Researcher: This site on a DUF3168 domain-containing protein sets greasy strand residues between a lysine-rich helix and acidic loops. How does a 94-residue minibinder cover the hydrophobic part while accommodating both kinds of charge?

Target: MDVIGLAAEALKPISDEGTIVQQGWYDESLKRLHVTLWKLRDTEDAHSDDECEIEAASIQVNIWSRSDQQTLVKRIKRLMKKNGFLFQEGNDQTETDTGIFINAMRFLILKEAEETEE

Starting binder: GEEEEQKELEAEVNKASPRHIALQLAKMYVILKNFFDDFKEMERFFSSLKKAAKKSKRVRIALFRALKRYREGDDDGKEFLKALKALQKEVAKN

Co-folded model of the target and the binder:
């Protein structure tokens, strides 16, 4: 599962409007508000019922800016939800070393495990 | 309208494989986790709905409707929880 690609596609409306959305983490060189996509560990437990296996992938979506961006947070949550992501947890914080504000969001996406021999 | 939604949901349920049903139930479980402090209470609540869904196409349709409306709506899952609680009460009476 390409969870970064799926999230980037989900957030295309905000990137089309000029918001920087990119894979990675804080990018000091940008010196402006930006959104990052960071793949978390794959191993959310797949509930196996009989022969059904479910894969889970988690992604962290961070807004890096100078202040709390609650309007953009709500918009990101809506876009992600419409594209099959399930919101898990939000955490707002300031990086102590830089003073940069972070709106951190974690999402989960589930899919059927692929089961092909051809 | 609601008639079109019902027809779409019936078609989805009719075509649903066991794997597709399991996936939808897993999504519902993830959403529900955010609303329960007591894990055992949440497991009992959801287990009863899963059992009913295995027996009843009407219950599967109602669950799929709730999930679809959650995904397309603006709420944070409160309406989803409300719909599932109402369904659980209805199932428990039978």
């Amino acid at each position: 599962m390409d969870v970064i690609g799926l999230a980037a596609e989900a957030l295309k409306p905000i990137s089309d409007e000029g918001t920087i959305v990119q894979q990675g983490w804080y990018d000091e060189s940008l010196k402006r508000l930006h959104v990052t996509l960071w793949k978390l560990r794959d191993t959310e437990d797949a509930h196996s019922d009989d022969e059904c296996e479910i894969e889970a992938a988690s992604i962290q979506v961070n807004i890096w800016s100078r202040s709390d961006q609650q309007t953009l947070v709500k918009r990101i949550k809506r876009l992600m939800k419409k594209n099959g992501f399930l919101f898990q947890e939000g955490n707002d914080q300031t990086e102590t070393d830089t003073g940069i504000f972070i709106n951190a969001m974690r999402f989960l996406i589930l899919k059927e495990a692929e089961e092909t021999e051809e | 309208g609601e008639e079109e939604e019902q027809k779409e949901l019936e078609a989805e349920v009719n075509k649903a494989s066991p794997r597709h049903i399991a996936l939808q139930l897993a999504k519902m479980y993830v959403i529900l986790k955010n609303f329960f402090d007591d894990f055992k209470e949440m497991e009992r609540f959801f287990s009863s709905l899963k059992k009913a869904a295995k027996k009843s196409k009407r219950v599967r349709i109602a669950l799929f409707r709730a999930l679809k409306r959650y995904r397309e709506g603006d709420d944070d899952g409160k309406e989803f929880l409300k719909a599932l609680k109402a369904l659980q009460k209805e199932v428990a009476k039978n």

Modeller: The structures and the changes in binding are all predicted, not measured. Each design is compared with the template, the best binder so far. Substituted residues are always the binder's, and their contact partners are the target's.

Researcher: Take Ser17 to Ala, Ala26 to Asp, Lys27 to Phe and Asn34 to Phe. Lys27 rests on target Leu86, while Ser17 grazes Glu112, Ala26 grazes Ile54 and Leu110, and Asn34 grazes Phe87 and Gln88. Is this an improvement?

Modeller: No, it's a large predicted step backward, with no reliable pose. Asp26 may put a charge against hydrophobic side chains, where shedding water is costly.

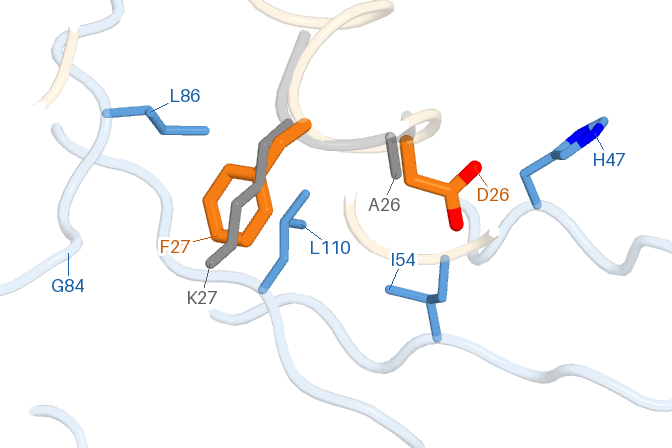
Ala26 to Asp and Lys27 to Phe, overlaid on the template's pose near target Ile54, Leu86 and Leu110, with old side chains gray, new ones orange and target residues blue. The close-ups each come from a single predicted structure, whose polar contacts are dashed; only those that persist from model to model count as bonds in the text.

Researcher: Val30 to Met, Arg71 to Asp and Gly73 to Gln? Val30 covers target Leu86 and Leu108, Arg71 lies against Lys82, and Gly73 makes a backbone hydrogen bond to Lys81. If built, would this beat the template?

Modeller: Probably not; it is predicted to fall far short. The placement becomes uncertain, perhaps because methionine outgrows the space valine fills.

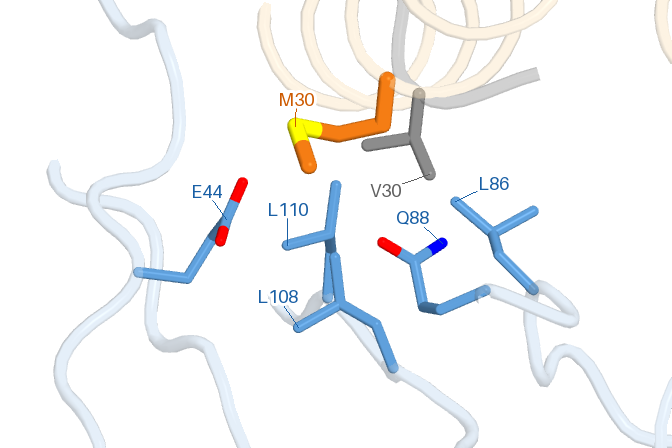
Val30 to Met, with target Leu86, Leu108 and Leu110.

Researcher: Do Leu23 to Ala, Lys27 to Glu, Val30 to Ala and Asp75 to Asn damage the interface? Leu23 spans target Ile54, Leu110, Lys111 and Glu112, Lys27 and Val30 share Leu86, and Asp75 has a backbone bond to Lys81.

Modeller: Yes, predicted binding suffers badly, and no clear complex emerges. The alanines probably strip away too much hydrophobic contact.

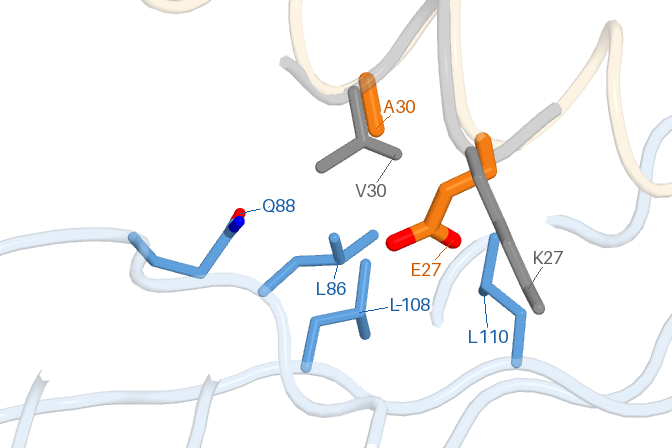
Val30 to Ala and Lys27 to Glu, overlaid on the template's pose near target Leu86 and Leu108.

Researcher: How do Arg19 to Lys, His20 to Ile, Ile31 to Gln and Lys54 to His compare? Arg19 bonds to the backbone of target Ala113, His20 makes a backbone bond to Glu112, Ile31 touches Leu86, and Lys54 has no steady partner.

Modeller: Predicted affinity falls far below the template's, without a dependable pose. Polar Gln31 may cover Leu86 poorly, though it isn't tested alone.

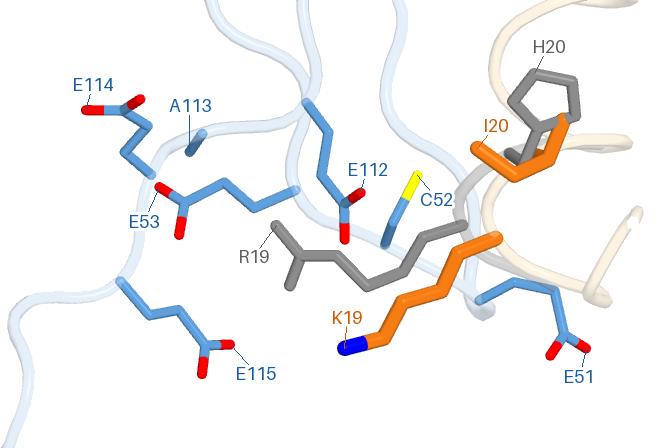
Arg19 to Lys and His20 to Ile, with target Cys52, Glu112 and Ala113.

Researcher: Are Arg19 to His, Ala26 to Arg and Gly73 to Ala an improvement? The originals meet target Ala113, the Ile54 and Leu110 pair, and Lys81, respectively.

Modeller: No, the prediction is much worse, and the docking is unresolved. A long, charged arginine may be hard to fit beside that hydrophobic pair.

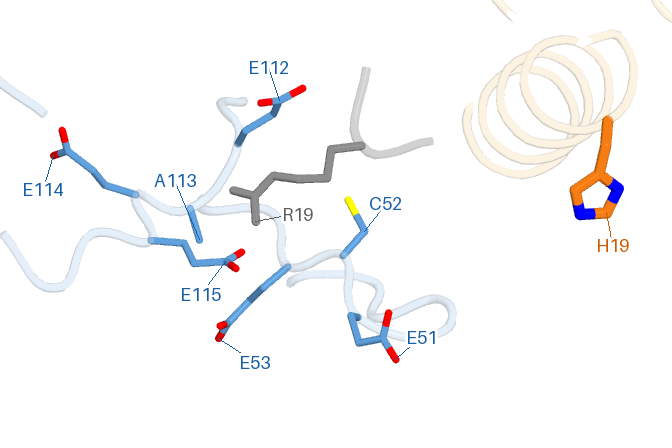
Arg19 to His, overlaid on the template's pose near target Cys52, Glu112 and Ala113.

Researcher: Would Arg19 to Ala, Lys33 to Ile and Asp74 to Ile beat the template? Arg19 has its Ala113 bond, Lys33 has no regular contact, and binder Asp74 forms a salt bridge with target Arg78.

Modeller: Probably not; modelled binding is weaker. Ala19 touches Cys52, and neither isoleucine finds a partner. The salt bridge and the backbone bonds to Lys81 disappear, which new packing on target His47, Asp49 and Leu86 apparently doesn't offset.

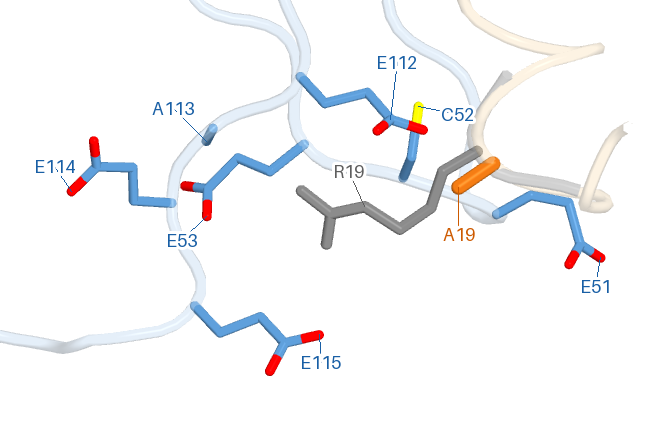
Arg19 to Ala, with target Cys52, Glu112 and Ala113.

Researcher: Lys27 and Ile31 both lean on target Leu86. Do Lys27 to Phe and Ile31 to Trp hurt?

Modeller: Yes, severely in the prediction, which gives no trustworthy pose. Two rigid rings may crowd Leu86, however well their greasiness suits it.

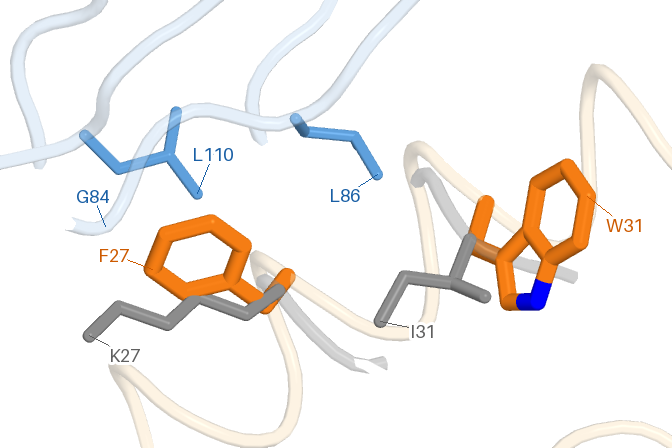
Lys27 to Phe and Ile31 to Trp, with target Gly84, Leu86 and Leu110.

Researcher: How about Arg19 to Gln, Lys27 to Gly, Val30 to Ile and Asp75 to Glu? The middle two pack on target Leu86, and the others bond to Ala113 and Lys81.

Modeller: Expected affinity drops far short, with no settled placement. Glycine removes the side chain lying on Leu86 and may also loosen the binder's helix.

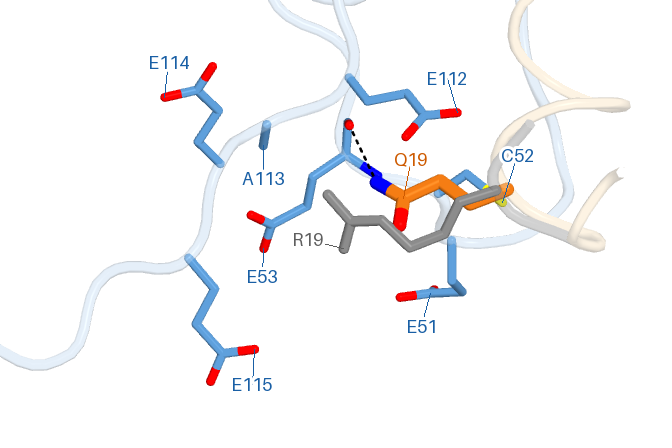
Arg19 to Gln, with target Cys52, Glu112 and Ala113.

Researcher: Are Ala22 to Val, Leu23 to Gln, Lys27 to Asp and Tyr70 to Trp an improvement? Ala22 touches target Cys52, Leu23 the Ile54 patch and Lys27 Leu86, while Tyr70 packs on and bonds to Lys81.

Modeller: No, it's a predicted step backward, and the pose is doubtful. Gln23 and Asp27 plausibly offer too little nonpolar surface to the strands.

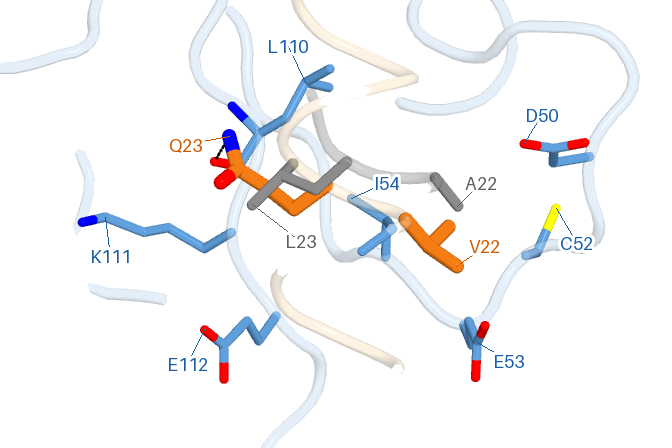
Leu23 to Gln and Ala22 to Val, with target Cys52, Ile54 and Leu110.

Researcher: Would Arg19 to Lys with Ala26 to Phe win? Arg19 bonds to target Ala113, and Ala26 only skims Ile54 and Leu110.

Modeller: Probably not; predicted binding falls short. Lys19 lies against Cys52 and Glu112, without the Ala113 bond, and Phe26 reaches target Ala46, Ile54 and Leu110. The added packing doesn't explain the decline, though position 26 may favor a small residue.

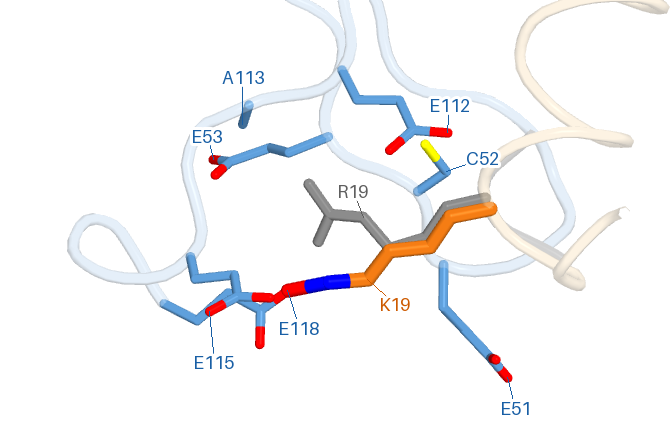
Arg19 to Lys, with target Cys52, Glu112 and Ala113.

Researcher: Do Tyr70 to Leu, Arg71 to Met and Gly73 to Asp do damage? Tyr70 and Gly73 engage target Lys81, and Arg71 rests on Lys82.

Modeller: Yes, modelled binding suffers. Leu70 and Asp73 keep backbone bonds to Lys81, but the ring's packing goes, and Met71 shifts to Lys81. Binder Ile31 and Asp75 also lose their contacts, suggesting a poorer fit along this edge.

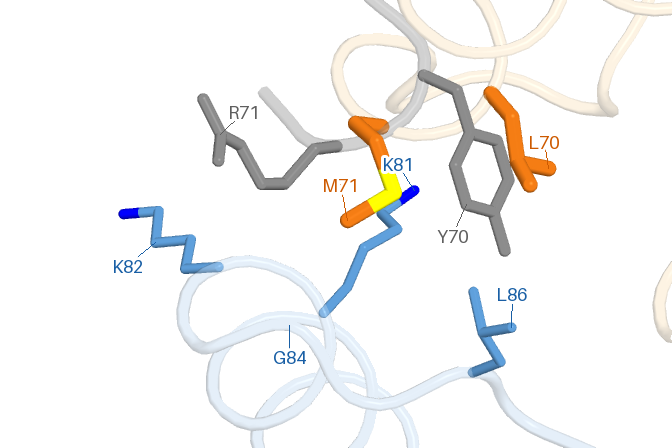
Tyr70 to Leu and Arg71 to Met, with target Lys81, Lys82 and Leu86.

Researcher: How do Arg19 to Ser and Glu72 to Gln compare? Arg19 bonds to target Ala113, and Glu72 brushes Lys82.

Modeller: Predicted affinity closely matches the template, which stays. Ser19 touches Cys52 and hydrogen-bonds to Glu112, Gln72 still brushes Lys82, and binder Arg71 gains a bond to that lysine's backbone. Arginine seems replaceable at 19.

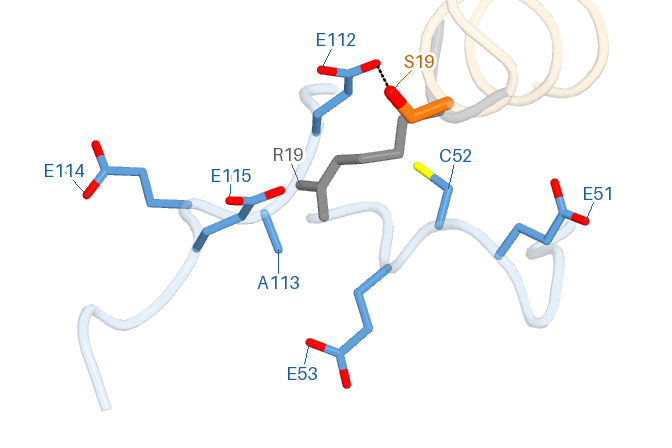
Arg19 to Ser, with target Cys52, Glu112 and Ala113.

Researcher: Are Arg19 to Lys, His20 to Lys, Ala26 to Ile and Arg71 to Asp an improvement? The originals meet target Ala113, Glu112, the Ile54 patch and Lys82, respectively.

Modeller: No, it's a large computed setback, with no convincing pose. The charges look complementary, but branched Ile26 or short Asp71 may spoil the packing.

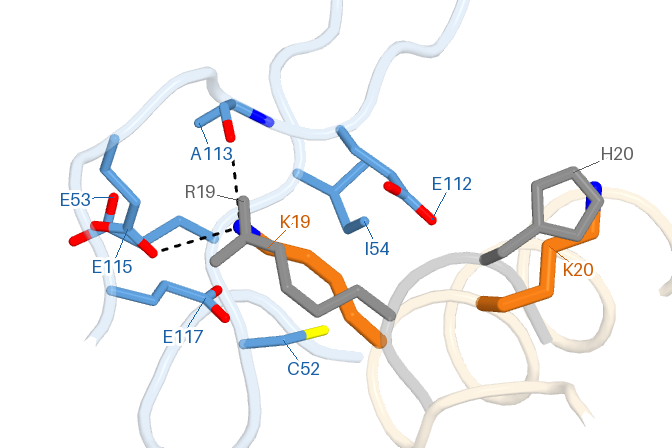
Arg19 to Lys and His20 to Lys, with target Cys52, Glu112 and Ala113.

Researcher: Would Leu32 to Met, Ser47 to Lys and Arg69 to Asp beat the template? None of the originals steadily touches the target.

Modeller: Most likely, yes, by the prediction, so this becomes the template. The replacements make no steady contact either. However, binder Pro18 now meets target Glu51, Tyr29 meets His47, and Asn34 bonds to the Gln88 backbone, while the backbone bonds to Lys81 vanish. I infer an indirect change in how the binder sits.

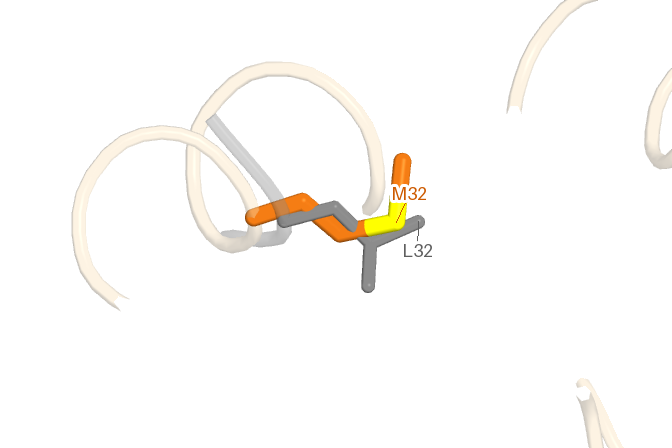
Leu32 to Met, with no target residue close enough to draw.

Researcher: Do Pro18 to Lys and Leu81 to Lys damage that interface? Pro18 touches target Glu51, and binder Leu81 has no steady partner.

Modeller: No, predicted binding benefits, and both carry forward. Lys18 still packs on Glu51, and the binder's Lys81 stays clear. Positive charge near the acidic loop may help, though no salt bridge appears.

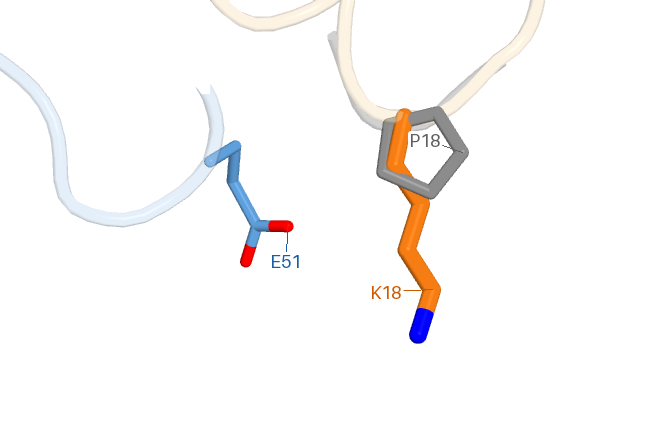
Pro18 to Lys, with target Glu51.

Researcher: How do Lys50 to Tyr and Tyr70 to Arg compare? Here Lys50 hydrogen-bonds to target His47, while Tyr70 packs on Lys81 and Leu86 and bonds to the Phe87 backbone.

Modeller: Predicted affinity falls far short, and the pose is unreliable. Arg70 would replace a well-placed ring with positive charge beside target Lys81, a plausible penalty.

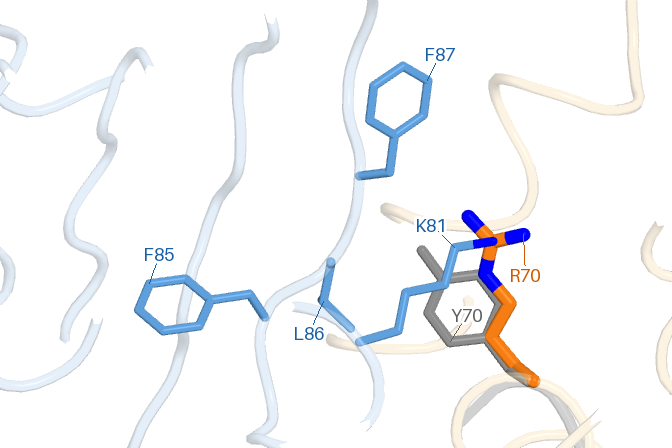
Tyr70 to Arg, overlaid on the template's pose near target Lys81, Leu86 and Phe87.

Researcher: Are Arg19 to Lys, Phe46 to Tyr, Ala62 to Leu and Gly77 to Asp an improvement? Arg19 now rests on target Cys52 and Phe46 on His47; the others have no steady contact.

Modeller: Yes, a predicted improvement, and all join the template. Lys19 and Tyr46 keep those partners, Leu62 has none, and Asp77 forms a salt bridge with target Lys81. That pairing is a likely contributor, though it isn't isolated.

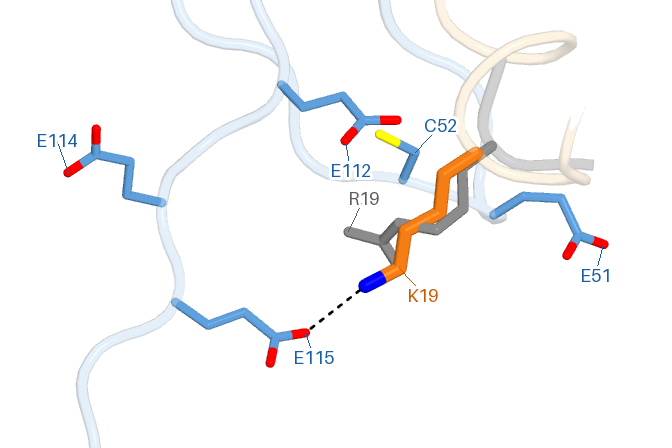
Arg19 to Lys, with target Glu51, Cys52 and Glu112.

Researcher: Would Asn34 to Gly, Tyr70 to Glu and Asp77 to Ile beat it? Asn34 bonds to the backbone of target Phe87 and Gln88, Tyr70 engages Lys81, Leu86 and Phe87, and Asp77 pairs with Lys81.

Modeller: Probably not; the predicted shortfall is large. Gly34 and Ile77 lose their partners. Glu70 takes over the Lys81 salt bridge, and contacts form around target Glu112 and Ala113, but these apparently can't replace the ring's packing and the bonds to the strand.

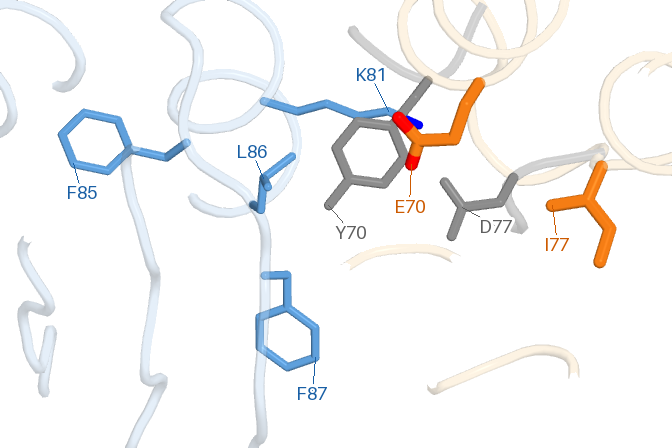
Tyr70 to Glu and Asp77 to Ile, with target Lys81, Leu86 and Phe87.

Researcher: Do Ala26 to Phe, Lys27 to Glu, Tyr29 to Asp and Val30 to Thr hurt? Ala26 grazes target His47, Ile54 and Leu110, Lys27 touches Leu86, Tyr29 touches His47, and Val30 covers Leu86 and Leu108.

Modeller: Yes, predicted binding suffers greatly. Phe26 packs on Ile54 and Leu110, Glu27 and Thr30 keep their partners, and Asp29 loses His47. Binder Leu23 also leaves Lys111. More polar groups against the leucines probably make those retained contacts less rewarding.

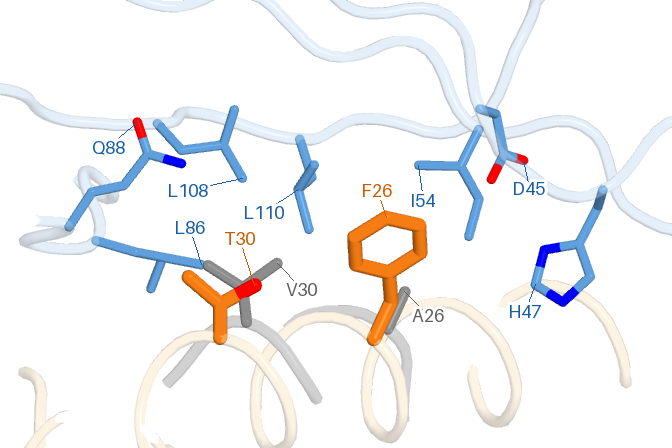
Val30 to Thr and Ala26 to Phe, with target Ile54, Leu86, Leu108 and Leu110.

Researcher: Which design is best overall?

Modeller: The template that brings in Asp77. It is predicted to bind far better than the start, with a confidently modelled interface.

Final binder: GEEEEQKELEAEVNKASKKHIALQLAKMYVIMKNFFDDFKEMERFYKSLKKAAKKSKRVRILLFRALKDYREGDDDDKEFKKALKALQKEVAKN

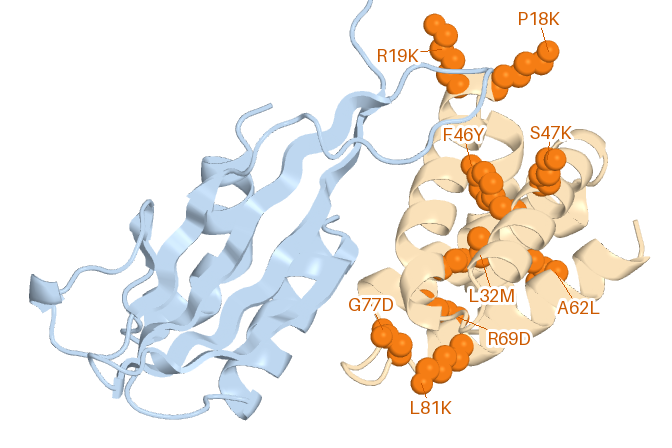
The final complex, with the target pale blue, the binder pale orange and side chains that differ from the start as orange spheres.

Researcher: What does this target want from a binder?

Modeller: The predictions favor aliphatic cover over target Ile54, Leu86, Leu108 and Leu110, supplied by binder Leu23, Val30, Ile31 and the stem of Lys27, with a small Ala26 between them. Around that core, they favor rings at binder 29 and 46 against target His47, Asn34 bonding to the strand backbone, and Tyr70 bridging target Lys81 and Leu86. Binder His20 holds target Glu112 through a backbone bond, and Arg71 rests on Lys82.

At the rim, the favored design puts Asp77 against target Lys81 and lysines at 18 and 19 near the acidic loop, although 19 seems more forgiving. Since substitutions come in groups, these individual preferences are inferences. The predictions argue against crowding the core with large rings, shrinking its side chains or making them more polar, and giving up Tyr70.